# Substitutions in a minibinder designed against a Thiomicrorhabdus indica phosphatase

The target was a protein-tyrosine phosphatase family protein from Thiomicrorhabdus indica.

Target sequence: MTTQIYPICSIGKGKIAIMPKPDSDNLAQAMDDYSKEGISHIVSLLRAQEVEALQLQQEASFAAEEGIEFISFPIKDMDVPDRKAFEAFMDEHLPIILNGAYYSFHCHGGRGRAGTLAISVMVKSGYKLTDAVNLASEKRSDQVPVCDLQREFLQSL

Starting design: QRLSLREIAEEMLEIFAEMFEDQAEILAELLERYFKNPGSAEARRALKFIRFLYEEVYEWYRERKPEKAERLKELYEEFERRAR

Modelled complex:
């Protein structure tokens, strides 16, 4: 019954992880597990239609019950964020992570979209891209990111 | 000779999985809900979202791999007709 969380690394005083979406039938348990891991912020990359299809409409309220901040930053599957929206996201959130917050990024599987955002944070914090990709892939035990569009996005940072 | 509804669903899933990581997994979850109780309100909601996913994936394939798109369309139309 263990919730799957993939801690990646420290970012300044904070930390980042990636993970698959929580089990919609066990949201209270998932949030308890995330809280015990020390996660302070969840970033969901699911689009509204995916949230509805997966019955995750209550994720934010269950996160709030545990004092976990919930952030929606939707990205299409096998795609990358809009560049302007991405820069605004980093301007707001990277300083919070650097100052001690523990962010976890999820999509459905916790590989493509979540991996792309986690690696983006690493690069923006000073990692070389190749090192960030290698570490994230090692921690996920799978290749992240998962497609050429995502790799090209990361290279452009 | 005629594929079962589950076999149709499995072939749709295989076509999704060739190019779409998360959408294939979402489709699998929706199909599981449908087959658990096909007459339920939950199954009807699942069919709505299966249609949404199909349309998105079909559009991608239509431009890039037309033979796969045509196969997916055949499978989805048969699935929808029998699941309805």
């Amino acid at each position: 019954m263990t919730t799957q969380i993939y801690p990646i690394c420290s970012i300044g005083k904070g930390k980042i992880a990636i993970m698959p979406k929580p089990d919609s039938d066990n949201l209270a348990q998932a949030m308890d597990d995330y809280s015990k891991e020390g996660i302070s912020h969840i970033v969901s990359l699911l689009r509204a239609q995916e949230v509805e299809a997966l019955q995750l409409q209550q994720e934010a309220s269950f996160a709030a019950e545990e004092g976990i901040e919930f952030i929606s930053f939707p990205i299409k599957d096998m795609d990358v964020p809009d560049r302007k929206a991405f820069e605004a996201f980093m301007d707001e959130h990277l300083p919070i992570i650097l100052n001690g917050a523990y962010y976890s990024f999820h999509c459905h599987g916790g590989r493509g979209r979540a991996g792309t955002l986690a690696i983006s944070v690493m690069v923006k914090s000073g990692y070389k891209l190749t090192d960030a990709v290698n570490l994230a892939s090692e921690k996920r035990s799978d290749q992240v990111p998962v497609c050429d569009l995502q790799r090209e996005f990361l290279q452009s940072l | 000779q005629r594929l079962s509804l589950r076999e149709i669903a499995e072939e749709m899933l295989e076509i999704f999985a060739e190019m779409f990581e998360d959408q294939a997994e979402i489709l699998a979850e929706l199909l599981e809900r449908y087959f658990k109780n096909p007459g339920s309100a939950e199954a009807r909601r699942a069919l709505k979202f299966i249609r949404f996913l199909y349309e998105e994936v079909y559009e991608w394939y239509r431009e890039r791999k037309p033979e796969k798109a045509e196969r997916l369309k055949e499978l989805y139309e048969e699935f929808e007709r029998r699941a309805r």

All structures and changes in binding described here were predicted computationally, and none was measured.

## E56Y

In the starting design, which served as the first working design, E56 on helix 3 formed a salt bridge with target R47. Replacing it with tyrosine left predicted affinity essentially unchanged, and the substitution was not kept. Y56 lay against target K76 and hydrogen-bonded to the backbone of target D77, contacts that may have offset the lost charge pair.

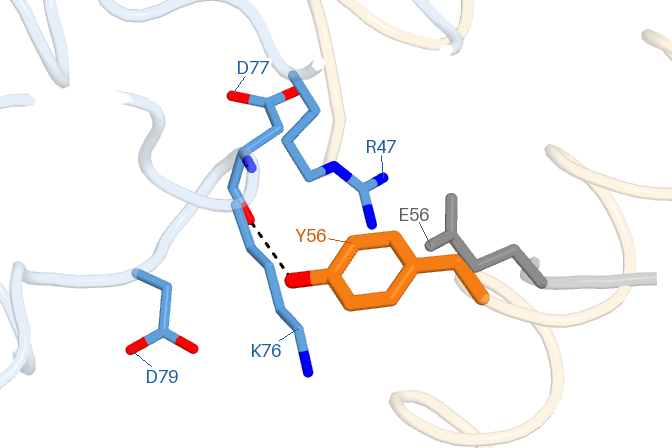
E56Y near target R47, K76, D77 and D79, with the old side chain in gray, the new one in orange and target residues in blue. Dashes in these pictures mark polar contacts in a single prediction; the text follows the consensus of the predictions, so the two can differ.

## E29A

Binder E29, on helix 2, made a salt bridge with target K21 and a hydrogen bond with target H108. The alanine mutant ranked lower and was set aside. It could not be placed on the target with confidence. A methyl group can make neither interaction, so the carboxylate probably helped to hold the helix in position.

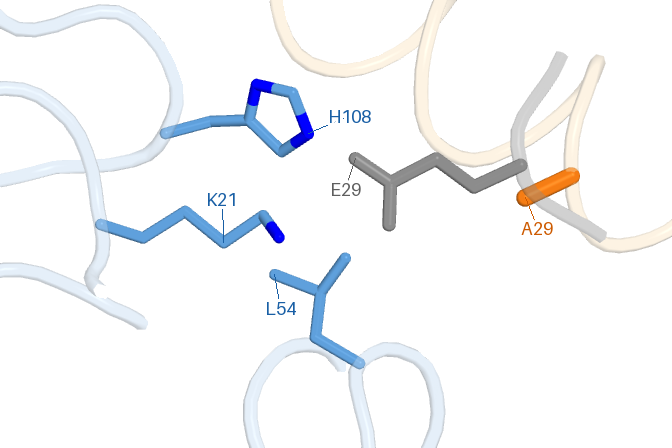
E29A with target K21, L54 and H108.

## D22T

Binder D22, also on helix 2, touched target D77, H108 and R113. It hydrogen-bonded to the backbone of H108 and G109, formed a salt bridge with R113, and made a backbone hydrogen bond with D77 despite their like charges. With threonine here, predicted affinity fell sharply, and D22 was retained.

No reliable binding mode emerged. Target C107 to R113 form the signature motif that cradles phosphate in this enzyme family. An aspartate plausibly satisfies that site's preference for an anion, whereas neutral threonine cannot.

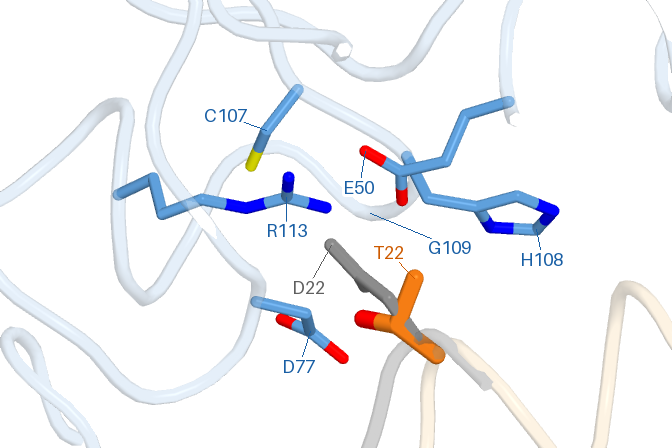
D22T beside target E50, D77, C107, H108, G109 and R113.

## L30R

Binder L30, on helix 2, only grazed target A53. The arginine mutant ranked far below the working design and was dropped. Its position on the target was uncertain, and so faint an original contact does not explain the loss. A long, charged side chain may have crowded the interface or disturbed the binder's own packing.

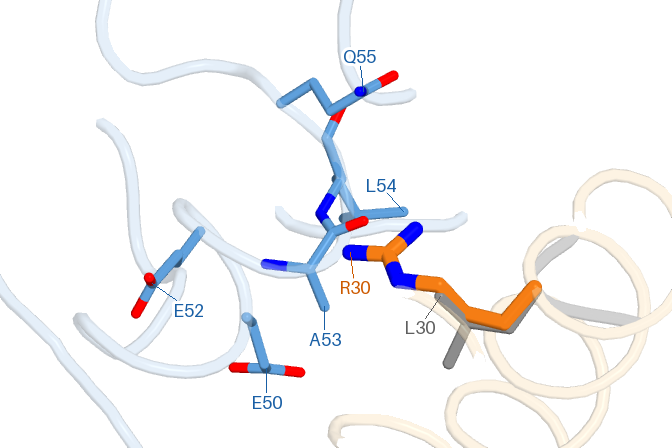
L30R, overlaid on the earlier design's pose, with target E50, E52, A53, L54 and Q55.

## D22H

Histidine was next substituted for binder D22, the residue paired with target R113 and the backbone of H108 and G109. Predicted affinity dropped steeply, so the aspartate stayed. Again the complex could not be modelled with confidence. Histidine is larger than threonine but likewise lacks a negative charge, which suggested that polarity alone was not enough here.

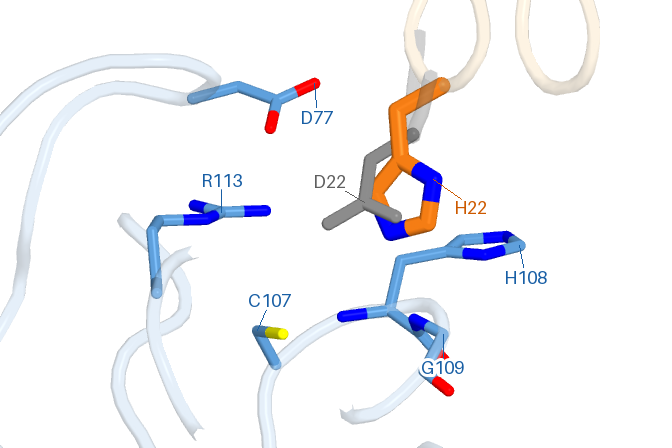
D22H among target D77, C107, H108, G109 and R113.

## E25I

Binder E25, on helix 2, rested against target H108, hydrogen-bonded to it, and formed a salt bridge with target R111. The isoleucine mutant ranked lower and was not adopted. It had no well-defined placement on the target. A branched hydrocarbon probably suited this polar, positively charged patch less well than a flexible acid did.

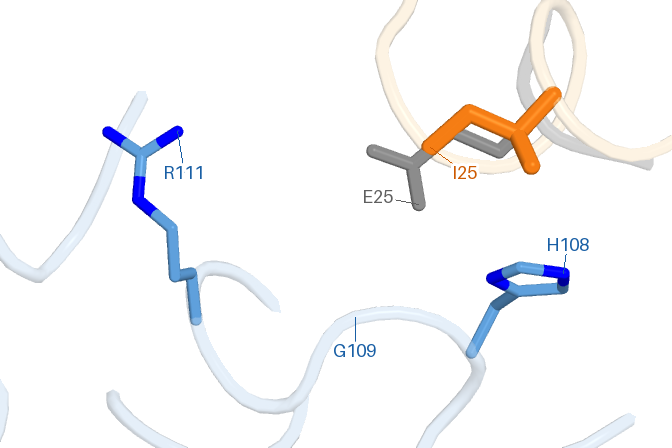
E25I next to target H108, G109 and R111.

## R33I

Binder R33, farther along helix 2, donated a hydrogen bond to the backbone of target A53. Changing it to isoleucine made little difference to predicted affinity, and R33 remained. I33 made no persistent contact with the target, although binder E21 gained a contact with target V146 and binder Q23 a hydrogen bond with target E50. The arginine's bond was apparently either minor or offset by these adjustments.

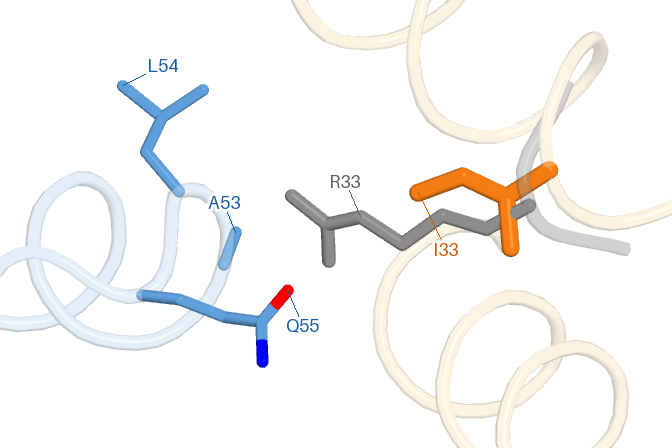
R33I alongside target A53, L54 and Q55.

## Q23L

Binder Q23, on helix 2, lay against target D77 and made a backbone hydrogen bond with it. With leucine in its place, predicted affinity rose, and this mutant became the working design.

L23 preserved both interactions and also pressed against target E50. Although both target neighbors are acidic, their side chains contain methylene groups that a leucine can cover, and this closer fit probably accounted for the gain. Binder E25 lost its hydrogen bond to target H108, which suggested that this particular bond was dispensable.

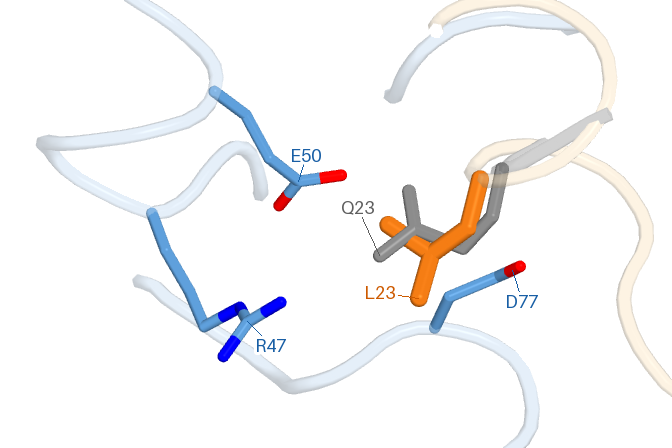
Q23L with target R47, E50 and D77.

## D22P

In the new working design, binder D22 still engaged target D77, H108, G109 and R113. The proline mutant ranked much lower and was discarded. Like the threonine and histidine mutants, it yielded no dependable model of the complex. The missing carboxylate was the likely common cause, and proline, which has no backbone NH, may also have distorted the helix.

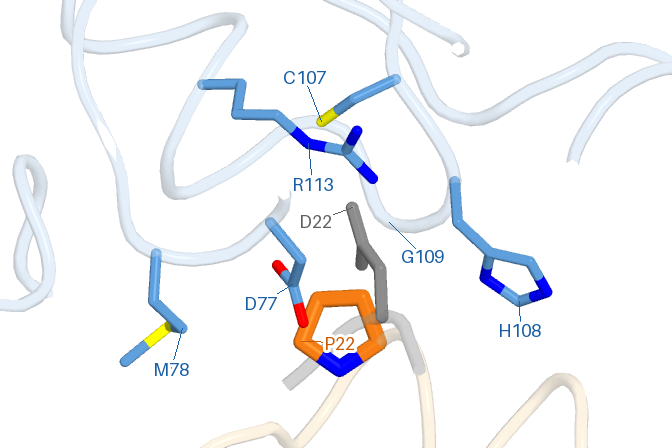
D22P, superimposed on the earlier design's pose, with target D77, M78, C107, H108, G109 and R113.

## E21K

Binder E21, on helix 2, lay along target R111 and formed a salt bridge with it. It also made a backbone hydrogen bond with target D77, close to that residue's negative charge. Reversing the charge with lysine caused a large fall in predicted affinity, and E21 was kept.

The binder's lysine scarcely reached D77 or R111. Binder D22 gained a salt bridge with R111 but lost its close packing with target R113, and binder E25 replaced E29 as the hydrogen-bond partner of target H108. Pairing with R111 thus appeared to matter more than relieving any repulsion from D77.

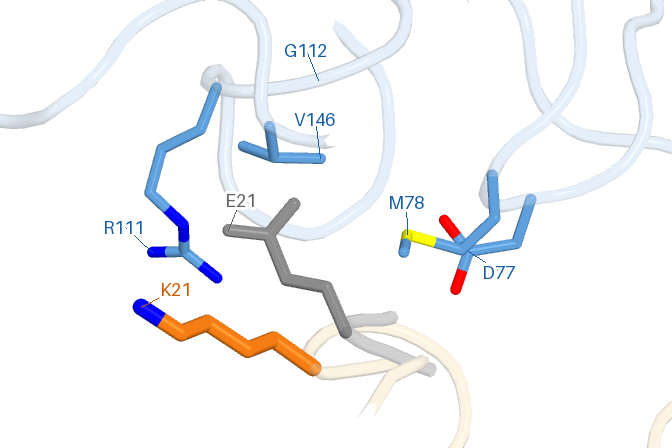
E21K near target D77, M78, R111, G112 and V146.

## I26V

Binder I26, on helix 2, was nestled against target E50, L54 and H108. Shortening it to valine put the mutant far below the working design, which was left unaltered. V26 still touched L54 and H108 but no longer reached E50, and the hydrogen bond to H108 again passed from binder E29 to E25. So large an effect from one carbon suggested a snug site that had to be filled.

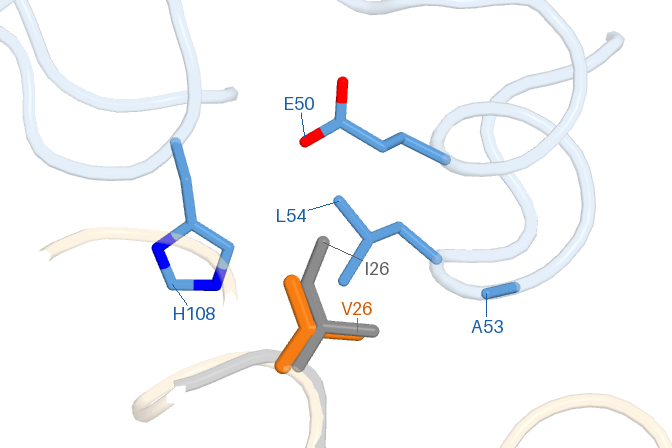
I26V against target E50, A53, L54 and H108.

## F52S

Binder F52, on helix 3, leaned on target Q49. The serine mutant ranked about level with the working design and was not carried forward. S52 had no lasting contact with the target, so the aromatic ring had probably contributed little against this polar neighbor.

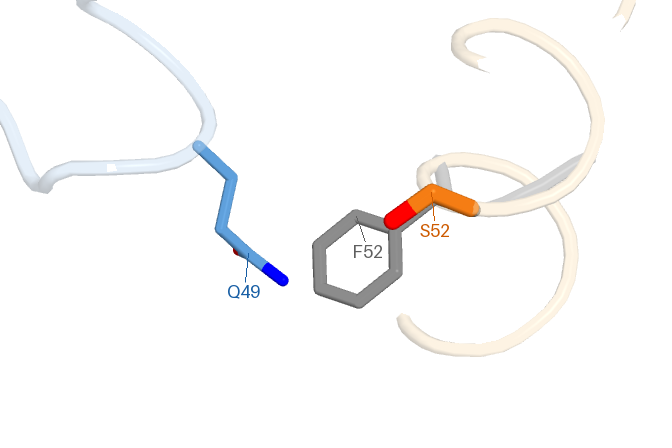
F52S beside target Q49.

## F49M

Binder F49, also on helix 3, covered target E52 and A53. Predicted affinity held steady with methionine, and the phenylalanine was left in place. M49 touched the same target residues, while binder E21 lost its packing against target R111. A flexible nonpolar side chain seemed to serve as well as a ring at position 49.

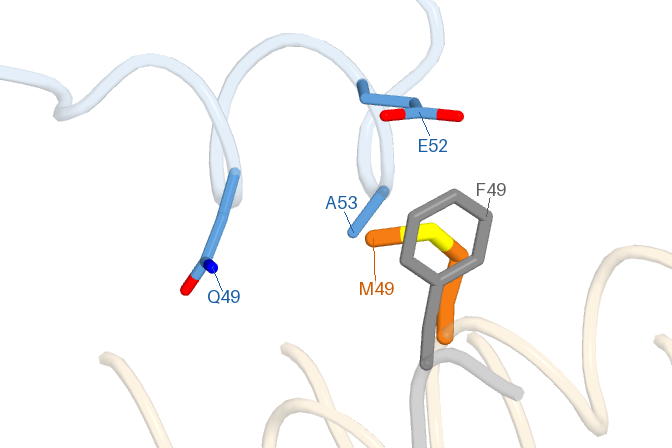
F49M with target Q49, E52 and A53.

## E29V

Binder E29, still paired with target K21 and hydrogen-bonded to target H108, was changed to valine. Predicted affinity fell markedly, and the glutamate was retained. V29 made no consistent target contact, and a restored hydrogen bond between binder E25 and target H108 did not compensate. Together with E29A, this suggested that small nonpolar residues could not replace the reach and charge of glutamate.

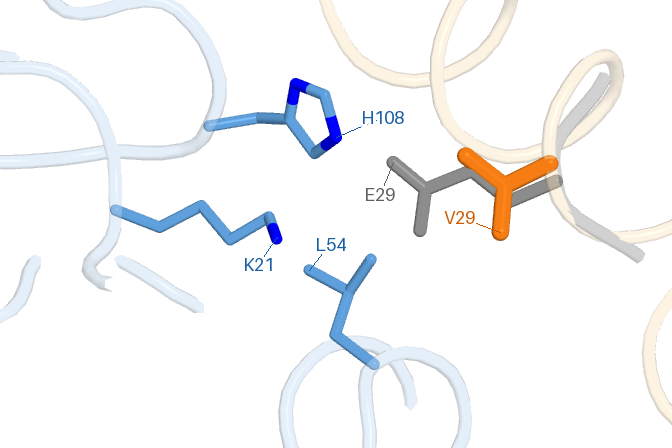
E29V near target K21, L54 and H108.

## L23A

Binder L23, which sat against target E50 and D77 and made a backbone hydrogen bond with D77, was trimmed to alanine. The mutant ranked far lower, so leucine stayed.

A23 kept only the backbone bond. Nearby, binder E21 lost its backbone bond with target D77, and binder D22 its packing against target R113. Leucine therefore seemed both to fill space that alanine left empty and to steady the neighboring acids. Its advantage over the similarly sized glutamine pointed to shape and nonpolar character as well as bulk.

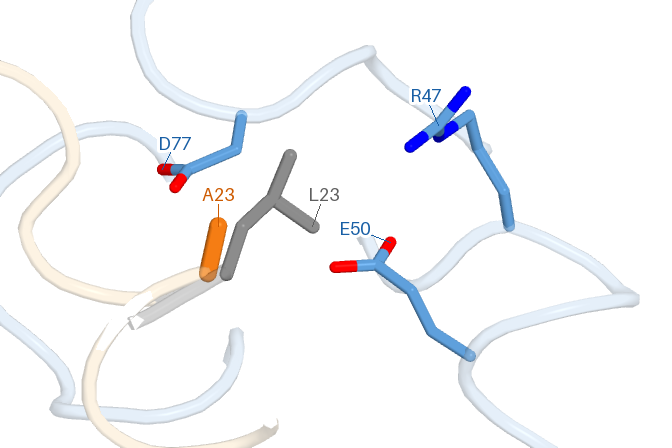
L23A with target R47, E50 and D77.

## F52R

Binder F52, whose ring rested on target Q49, was replaced with arginine. Predicted affinity rose, and the mutant became the working design.

Binder R52 formed a salt bridge with target E52, and binder E21 gained a contact with target V146. Removing the ring had made no appreciable difference in F52S, and the V146 contact had appeared without net benefit in R33I. The new charge pair was therefore the likeliest source of the gain.

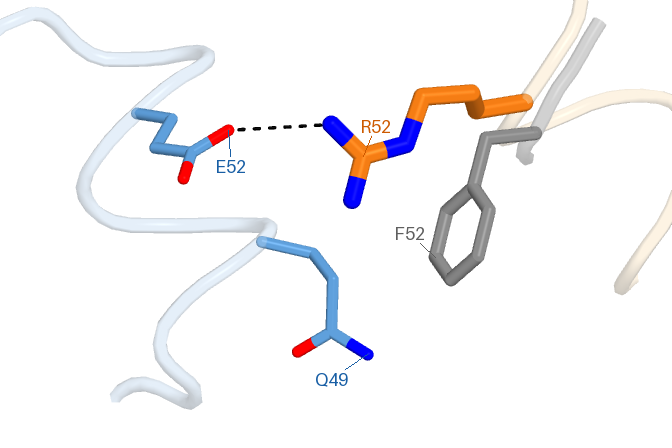
F52R beside target Q49 and E52.

## Q23L + F52R

The best design overall carried Q23L + F52R. It ranked far higher than the starting design, and its interface was predicted with confidence.

Final design: QRLSLREIAEEMLEIFAEMFEDLAEILAELLERYFKNPGSAEARRALKFIRRLYEEVYEWYRERKPEKAERLKELYEEFERRAR

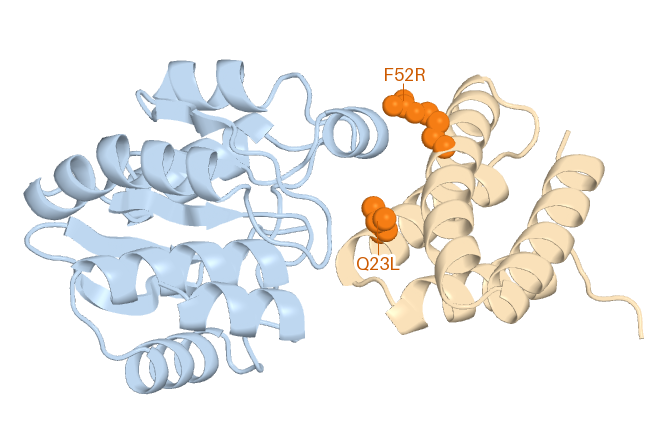
The whole final complex, with the target in pale blue, the binder in pale orange and the side chains that differ from the start as orange spheres.

Against this target, the predictions favored an acidic face on binder helix 2. Its center was D22, bonded to target R113 and the backbone of H108 and G109, where threonine, histidine and proline all ranked far lower. Glutamates were preferred at binder position 21, opposite target R111, at position 25, against target H108, and at position 29, reaching target K21 and H108.

Between these acids, the predictions favored nonpolar side chains large enough to fill their sites: L23 against target E50 and D77, and I26 against target E50, L54 and H108. Leucine was also preferred to arginine at binder position 30, beside target A53, though the reason was unclear.

Helix 3 was more tolerant. Binder position 49 accepted phenylalanine or methionine and position 56 glutamate or tyrosine, much as position 33 on helix 2 accepted arginine or isoleucine. At binder position 52, the predictions favored an arginine able to reach target E52. The changes they disfavored were neutralizing or reversing the acids at 21, 22, 25 and 29, shrinking the side chains at 23 and 26, and placing arginine at 30.